A methionine sits in the middle of a helical patch on the target, a DUF2524 domain-containing protein from Bacillus, with both oily and charged side chains around it. What should a nanobody offer such a surface?

The target sequence, possibly one domain of the protein, is: MELVQERKDDLNKKVMDKVQQLQVKFTQERTVELNDEMKQAMEEKIILESFISEQEGTIPDVVLVTLKQKIRRLNSDIKVCEARLKAYK

The starting nanobody is: QVQLQESGGGSVQAGGSLRLSCVASGSGFEFFLVDWYRQAPGKQRELVAGIFTGRFIRYGDFVKGRFTISRDNAKNTVYLQMDSLKPEDTAVYYCAARDLLSDDISFSYWGHGTQVTVSS

Folding the sequences together gives this model.
């Protein structure tokens, strides 16, 4: 009698196949989210850099420091997103 | 290294249209800020249009709605649709790209240029 154990093995394979399918879908969705998050940070950085460049010499020092601090934070966010994307490869 | 190849230039009469293409080599195209510049003889190079994402597009003031920039990431290509062309649009048009993931995002890769000539 091919037994309850073979049917349990078949069920376990079906479950593991489904888990793998869900993991692939989750990874794809997270990759899309990280790409968009990274692109949004890049867009903000370009805007701030362009503003600083266009207004060079007219920006009060305290404002300029704040803008540069934001750019540093955006650079860090981009690096984190890039590192997390590399982990999925 | 990134290599850019422009195409689609040529001669047209005033009021005509041309579509320029810029094809990029390599991976990571989705993270490129791609610009079109132009330079007429004896003049400084000037920004025509730039695109990063579909929501991040810029045009030079002289364009005044006559040109449209777009991109197709599946083909690694940026397009410049130029309508209502004027003789003053005569120039060499250059594609330039900045890799926004690069450590040196001030560096631009440049194509060889494509000539656009608009006759009155």
């Amino acid at each position: 009698m091919e037994l309850v154990q073979e049917r349990k093995d078949d069920l376990n394979k079906k479950v593991m196949d489904k888990v793998q399918q869900l993991q692939v879908k989750f990874t794809q969705e997270r990759t899309v989210e990280l790409n968009d998050e990274m692109k949004q940070a890049m867009e903000e950085k370009i805007i701030l850099e362009s503003f600083i460049s266009e207004q060079e010499g007219t920006i009060p020092d305290v404002v300029l420091v704040t803008l540069k601090q934001k750019i540093r934070r955006l650079n860090s966010d981009i690096k984190v997103c890039e590192a997390r994307l590399k982990a999925y490869k | 290294q990134v290599q850019l190849q422009e195409s689609g230039g040529g001669s047209v009469q005033a009021g005509g249209s041309l579509r320029l293409s810029c094809v990029a080599s390599g991976s990571g195209f989705e993270f490129f800020l791609v610009d079109w510049y132009r330079q007429a003889p004896g003049k400084q190079r000037e920004l025509v249009a730039g695109i990063f994402t579909g929501r991040f597009i810029r045009y030079g003031d002289f364009v005044k709605g006559r040109f449209t920039i777009s991109r197709d990431n599946a083909k690694n290509t940026v397009y410049l649709q130029m309508d209502s062309l004027k003789p003053e649009d005569t120039a060499v048009y250059y594609c330039a790209a900045r890799d926004l993931l690069s450590d040196d995002i001030s560096f631009s890769y440049w194509g060889h240029g494509t000539q656009v000539t608009v006759s009155s």

Every structure and binding outcome here is computed, not measured. Numbering runs sequentially along each chain, not by an antibody scheme. Residues belong to the binder unless marked as the target's, and CDR1 to CDR3 are its binding loops.

Round 1. Leu100 in CDR3 rests against target Met42 and Ile46. Is binding preserved, improved, or reduced following p.Leu100Trp?

Result: Greatly reduced, in the prediction. No reliable binding arrangement emerges. Tryptophan may be too bulky for the space that leucine fills.

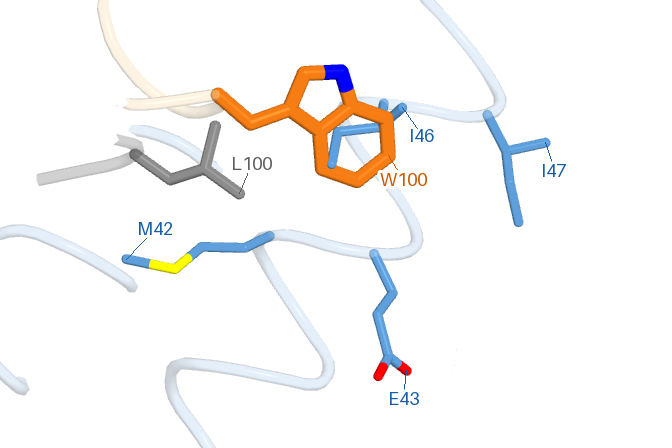
The p.Leu100Trp swap is overlaid on the earlier pose, with the old side chain gray, the new one orange, and target Met42, Glu43, Ile46 and Ile47 blue. Dashes in these pictures mark polar contacts in a single prediction; some don't hold up in repeat predictions, and the text doesn't count them.

Round 2. Phe31 in CDR1 lies against target Met38, Lys39 and Met42, while Ile105 in CDR3 grazes target Lys45 and Glu49. Were the binder to carry p.Phe31Val and p.Ile105Phe, how would it fare against the best design so far?

Result: Likely far worse. The binder cannot be placed with confidence. Valine may cover too little of the methionines, though either swap could be responsible.

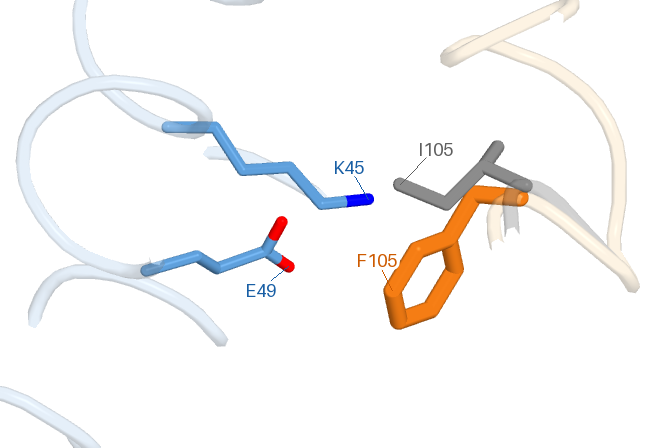
The p.Ile105Phe swap is overlaid on the earlier pose beside target Lys45 and Glu49.

Round 3. Leu101 in CDR3 touches target Met38, Met42 and Glu82. What's the likely effect of p.Leu101Glu?

Result: A large predicted loss in binding, with no dependable pose. Glutamate probably gives up oily contact while bringing a repelling charge toward target Glu82.

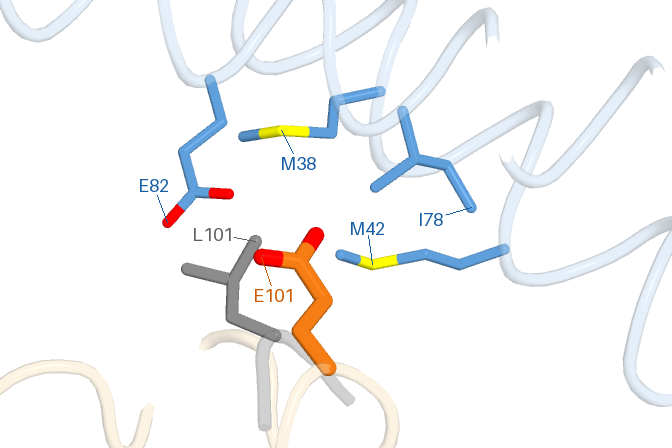
The p.Leu101Glu swap is overlaid on the earlier pose near target Met38, Met42, Ile78 and Glu82.

Round 4. Arg55 in CDR2 forms salt bridges with target Asp36 and Glu43, and Leu101 meets target Met38, Met42 and Glu82. Would p.Arg55Trp with p.Leu101Ile leave the binder binding any differently?

Result: Yes, far more weakly, as modelled. No trustworthy pose remains. The missing positive charge or isoleucine's different branching could be to blame.

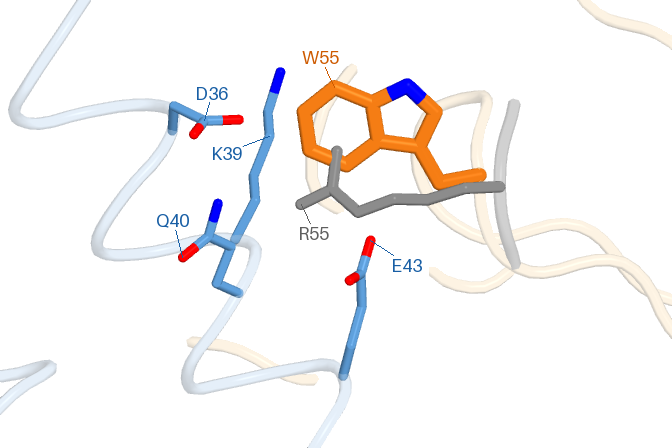
The p.Arg55Trp swap is overlaid on the earlier pose near target Asp36, Lys39, Gln40 and Glu43.

Round 5. Phe52 in CDR2 covers target Lys39, Met42 and Glu43, sharing that methionine with Leu101. Is binding preserved, improved, or reduced following p.Phe52Ile and p.Leu101Tyr?

Result: Predicted binding is sharply reduced, and the binder's position is uncertain. Reshaping both side chains may spoil the fit around target Met42.

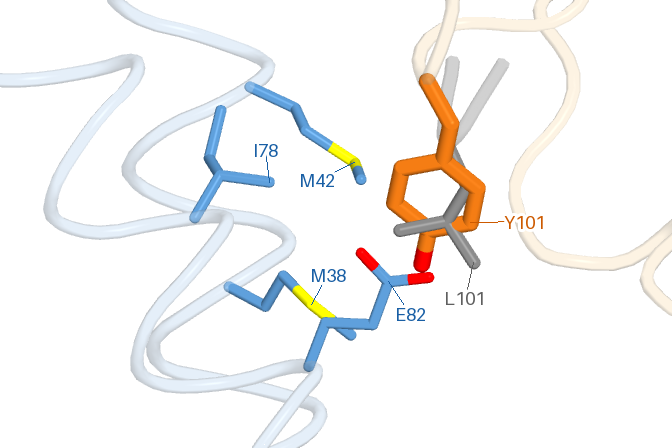
The p.Leu101Tyr swap is overlaid on the earlier pose near target Met38, Met42, Ile78 and Glu82.

Round 6. Phe31 contacts target Met38, Lys39 and Met42, and Phe56 in CDR2 contacts target Glu43, Ile46 and Ile47. How would a binder carrying p.Phe31Asp and p.Phe56Leu fare?

Result: Likely worse. Leu56 keeps the same partners. Asp31 leaves the methionines and forms a salt bridge with target Lys39, which loses touch with Glu30 and Thr53. Leu33 and Phe52 reach target Ile46, and Arg58 hydrogen-bonds to target Ser50, but these gains apparently cannot replace the aromatic rings.

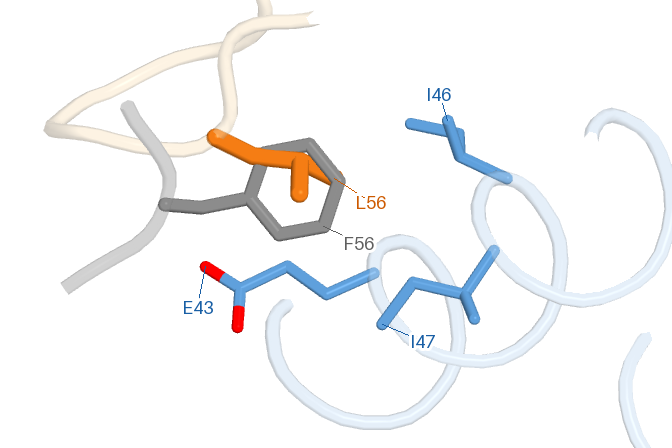
The p.Phe56Leu swap appears with target Glu43, Ile46 and Ile47.

Round 7. Thr53 in CDR2 touches target Lys39 and hydrogen-bonds to target Glu43, while Leu100 sits on target Met42 and Ile46. What's the likely effect of p.Thr53Phe with p.Leu100Val?

Result: A large loss in computed binding, without a convincing pose. Phenylalanine cannot supply threonine's hydroxyl, and valine has less reach than leucine; either could matter.

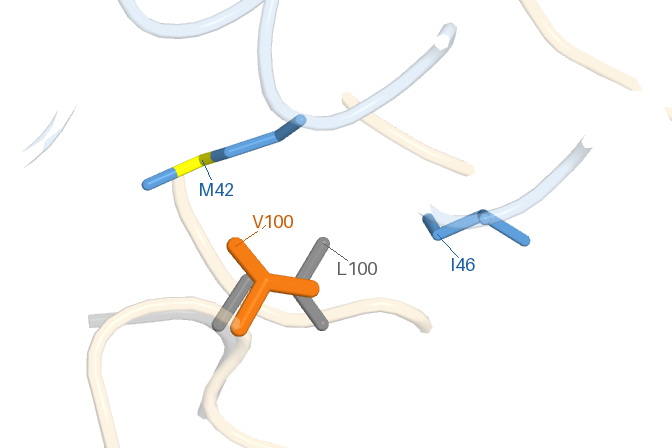
The p.Leu100Val swap is overlaid on the earlier pose beside target Met42 and Ile46.

Round 8. Phe31 and Leu100 both press against target Met42. Would p.Phe31Leu with p.Leu100His make the binder bind any differently?

Result: Yes, it is expected to bind far more weakly. Its placement is unresolved. A polar histidine may suit this oily spot poorly, but the lost ring at 31 is also a suspect.

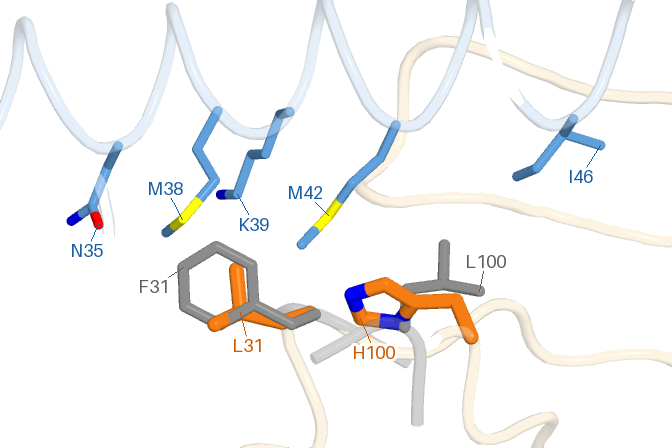
The p.Leu100His and p.Phe31Leu swaps are overlaid on the earlier pose near target Met38, Lys39, Met42 and Ile46.

Round 9. Glu30 in CDR1 forms a salt bridge with target Lys39, and Phe56 lies on target Glu43, Ile46 and Ile47. Is binding preserved, improved, or reduced following p.Glu30Ile and p.Phe56Tyr?

Result: Reduced, according to the prediction. Without a reliable pose we can only guess, but the added hydroxyl may sit badly near the target's isoleucines.

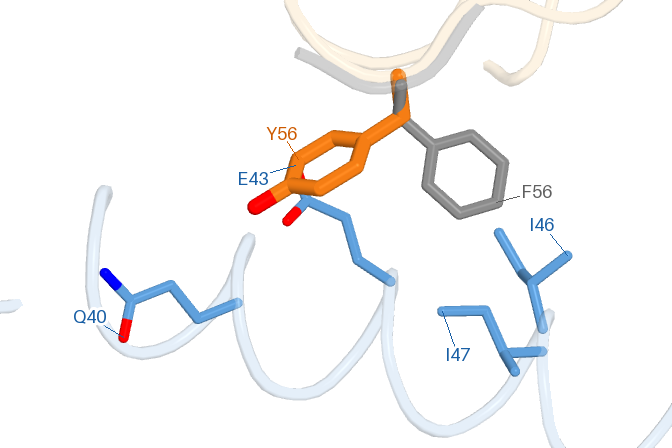
The p.Phe56Tyr swap is overlaid on the earlier pose near target Gln40, Glu43, Ile46 and Ile47.

Round 10. Glu30 pairs with target Lys39, and Leu101 touches target Met38, Met42 and Glu82. Were the binder to carry p.Glu30Tyr and p.Leu101Tyr, how would it fare?

Result: Likely on par with the best design so far, which stays. The binder docks differently, however: Tyr30 brushes target Phe51, and Tyr101 rests on target Val63 and Thr66. The tie therefore does not show that the original site accepts these tyrosines.

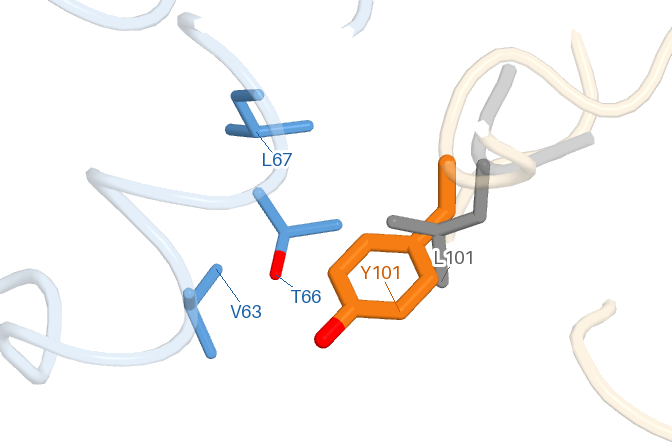
The p.Leu101Tyr swap appears near target Val63, Thr66 and Leu67, with the old binder overlaid on the new pose.

Round 11. Again take Glu30, beside target Lys39, and Phe56, over target Glu43, Ile46 and Ile47. What's the likely effect of p.Glu30Trp with p.Phe56Arg?

Result: A predicted loss in binding, with no clear docking. Arginine may be a poor partner for the isoleucines, though its effect cannot be separated from the tryptophan's.

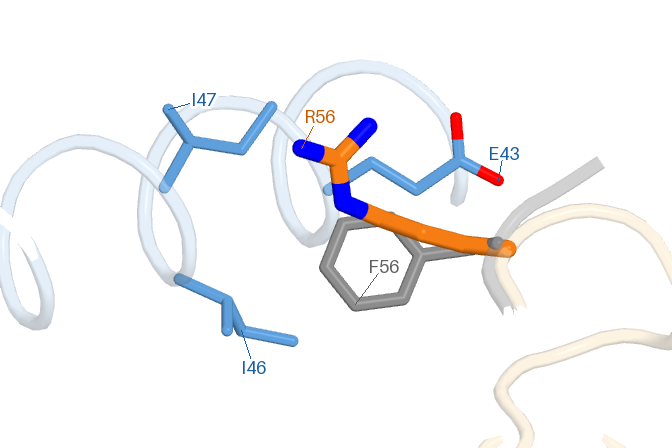
The p.Phe56Arg swap is overlaid on the earlier pose near target Glu43, Ile46 and Ile47.

Round 12. Ile105 only skims target Lys45 and Glu49. Would p.Ile105Pro leave the binder binding any differently?

Result: Yes, more strongly, as modelled, and this becomes the best design so far. Pro105 merely grazes target Lys45, so contacts do not explain the gain. Proline restricts the backbone and may steady CDR3.

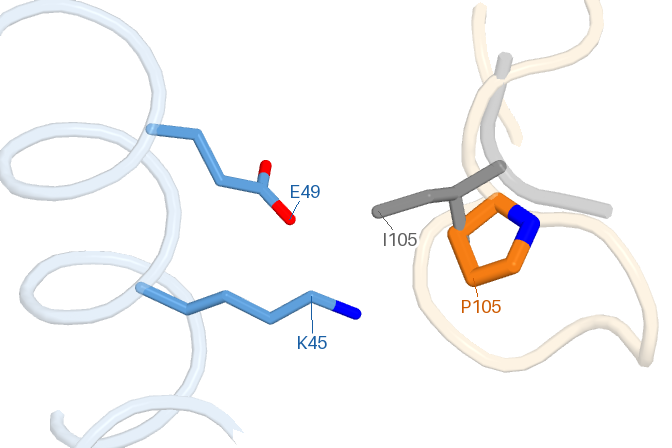
The p.Ile105Pro swap appears with target Lys45 and Glu49.

Round 13. Phe32 in CDR1 has no lasting contact with the target, while Leu101 meets target Met38, Met42 and Glu82. Is binding preserved, improved, or reduced following p.Phe32Tyr and p.Leu101Arg?

Result: Predicted binding is improved, and both swaps join Pro105. Tyr32 still makes no consistent contact, and Arg101 lies against target Met42 and Glu82. Phe52 gains target Ile46, and Leu100 gains a backbone hydrogen bond to target Lys45, although Arg98 comes near that like charge and Thr53 leaves target Lys39. Arginine plausibly suits a spot both oily and acidic, but neither swap is tested alone.

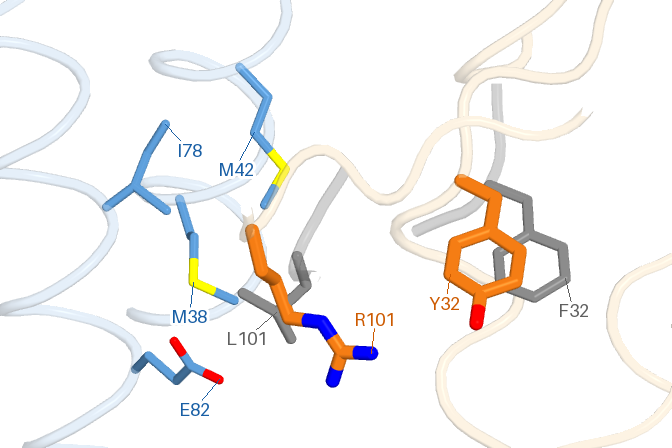
The p.Leu101Arg and p.Phe32Tyr swaps appear with target Met38, Met42, Ile78 and Glu82.

Round 14. Glu30 still lies against target Lys39 and pairs with its charge. How would a binder carrying p.Glu30Met fare?

Result: Likely on par with the best design so far, and the swap is not kept. Met30 touches the lysine without a salt bridge, and Thr53 settles against target Glu43. That bridge seems dispensable.

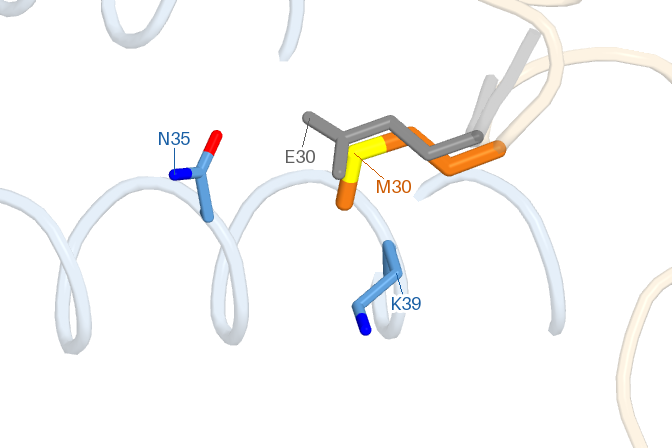
The p.Glu30Met swap appears with target Asn35 and Lys39.

Round 15. Arg55 forms a salt bridge with target Glu43, and Asp103 in CDR3 touches target Asn75. What's the likely effect of p.Arg55Leu with p.Asp103Ser?

Result: No real change is predicted, and neither swap is kept. Leu55 and Ser103 touch those same partners, suggesting that neither charge is essential.

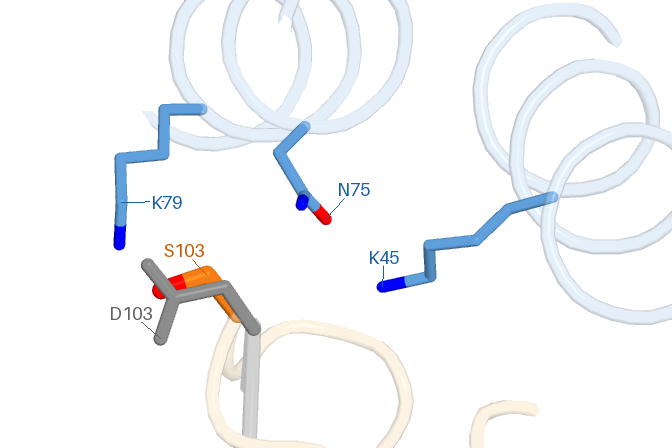
The p.Asp103Ser swap appears with target Lys45, Asn75 and Lys79.

Round 16. In CDR3, Arg98 forms a salt bridge with target Glu49 but sits near target Lys45, to which Ser102 makes a backbone hydrogen bond. Would p.Arg98Asn with p.Ser102Asp change the binding?

Result: Yes, it is expected to weaken. Asp102 keeps the backbone bond, but Asn98 has no stable contact. Packing also lapses between Glu30 and target Lys39, and between Arg55 and target Glu43. These losses may outweigh a new hydrogen bond from Arg58 to target Ser50 and a salt bridge from Asp103 to target Lys79.

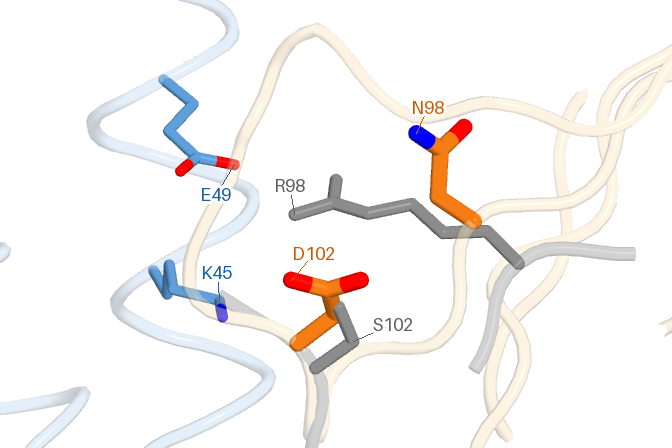
The p.Ser102Asp and p.Arg98Asn swaps appear with target Lys45 and Glu49.

Round 17. Phe31 covers target Met38, Lys39 and Met42, while Ser108 in CDR3 has no regular partner on the target. Is binding preserved, improved, or reduced following p.Phe31Tyr and p.Ser108Tyr?

Result: Improved, in the prediction, and both swaps are kept. Tyr31 retains the ring's contacts and adds packing and a hydrogen bond with target Asn35, while Thr53 closes against target Glu43. Tyr108 finds no steady partner, so Tyr31 is the likelier contributor, though that remains an inference.

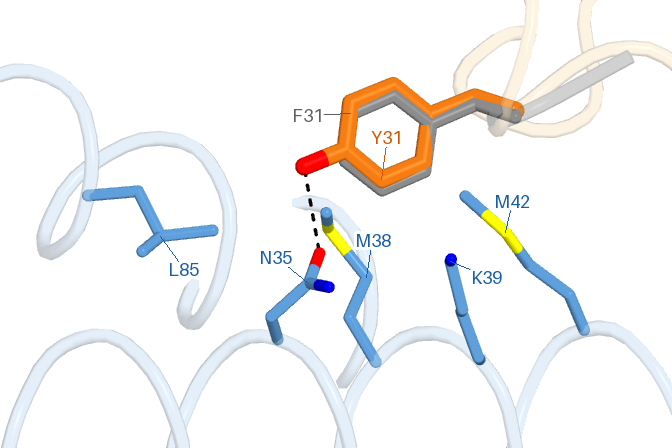
The p.Phe31Tyr swap appears with target Asn35, Met38, Lys39, Met42 and Leu85.

Round 18. Leu100 rests on target Met42 and Ile46, with a backbone hydrogen bond to target Lys45, and Asp103 touches target Asn75. Were the binder to carry p.Leu100Met and p.Asp103Leu, how would it fare?

Result: Likely worse than the best design so far. Both positions keep their contacts, and Leu103 adds target Lys79. Target Glu43 gains packing from Phe56 but loses it from Thr53 and Arg55. These shifts do not clearly explain the loss.

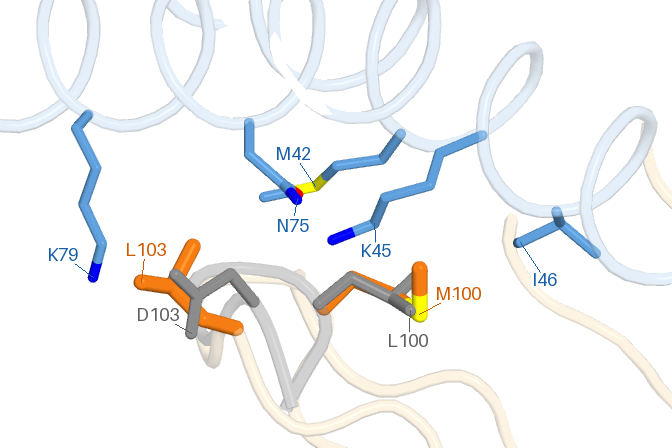
The p.Leu100Met and p.Asp103Leu swaps appear with target Met42, Lys45, Ile46, Asn75 and Lys79.

Round 19. Phe52 spans target Lys39, Met42, Glu43 and Ile46. What's the likely effect of p.Phe52Gln?

Result: A large predicted loss in binding. Gln52 hardly reaches target Lys39, Met42 and Glu43. Thr53 loses its hold on target Glu43, and Tyr31 its packing against target Asn35, although Arg101 gains a salt bridge with target Glu82. The ring probably both covers the helix and positions its neighbours.

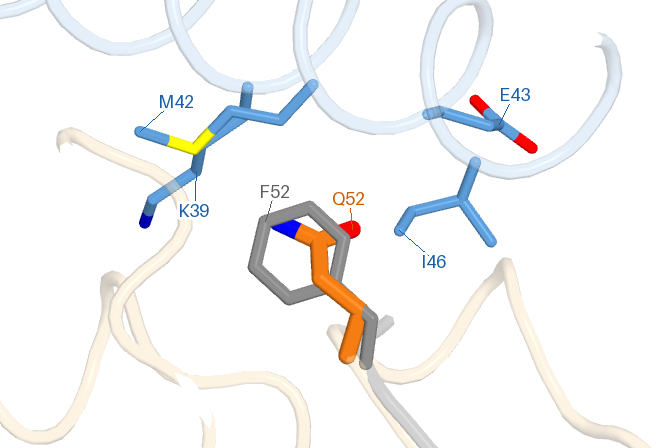
The p.Phe52Gln swap appears with target Lys39, Met42, Glu43 and Ile46.

The best design overall comes from round 17 and carries p.Phe31Tyr, p.Phe32Tyr, p.Leu101Arg, p.Ile105Pro and p.Ser108Tyr. It is predicted to bind far better than the start, with a confidently modelled interface.

Its sequence is: QVQLQESGGGSVQAGGSLRLSCVASGSGFEYYLVDWYRQAPGKQRELVAGIFTGRFIRYGDFVKGRFTISRDNAKNTVYLQMDSLKPEDTAVYYCAARDLRSDDPSFYYWGHGTQVTVSS

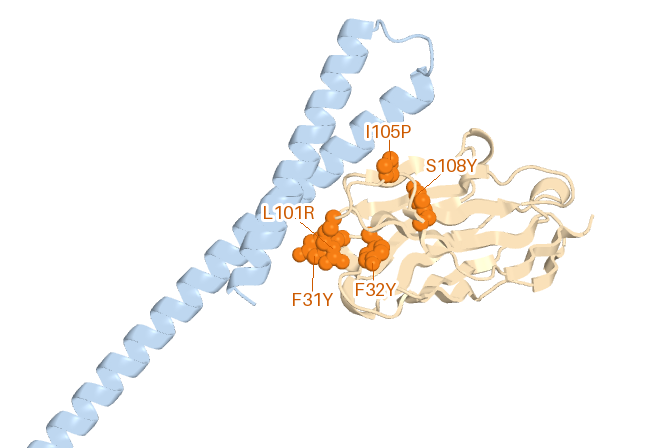
The final complex shows the target in pale blue, the binder in pale orange, and side chains changed from the start as orange spheres.

So what does this target want? The predictions favor aromatic and oily cover over target Met38, Met42, Ile46 and Ile47. That means phenylalanine at binder position 52 and leucine at 100, and, on evidence from paired swaps, phenylalanine at 56 and tyrosine at 31, which also reaches target Asn35. Around that core they favor Thr53 bonded to target Glu43, Arg98 paired with target Glu49, Arg101 beside target Glu82, CDR3 backbone bonds to target Lys45, and proline at 105. The charges at 30, 55 and 103 appear negotiable.

The predictions most clearly disfavor glutamine at 52, tryptophan at 100 and glutamate at 101. Every design lacking the ring at 31 or 56 also fares worse, though always with a second swap present. New salt bridges at the rim do not appear to make up for lost packing at the centre.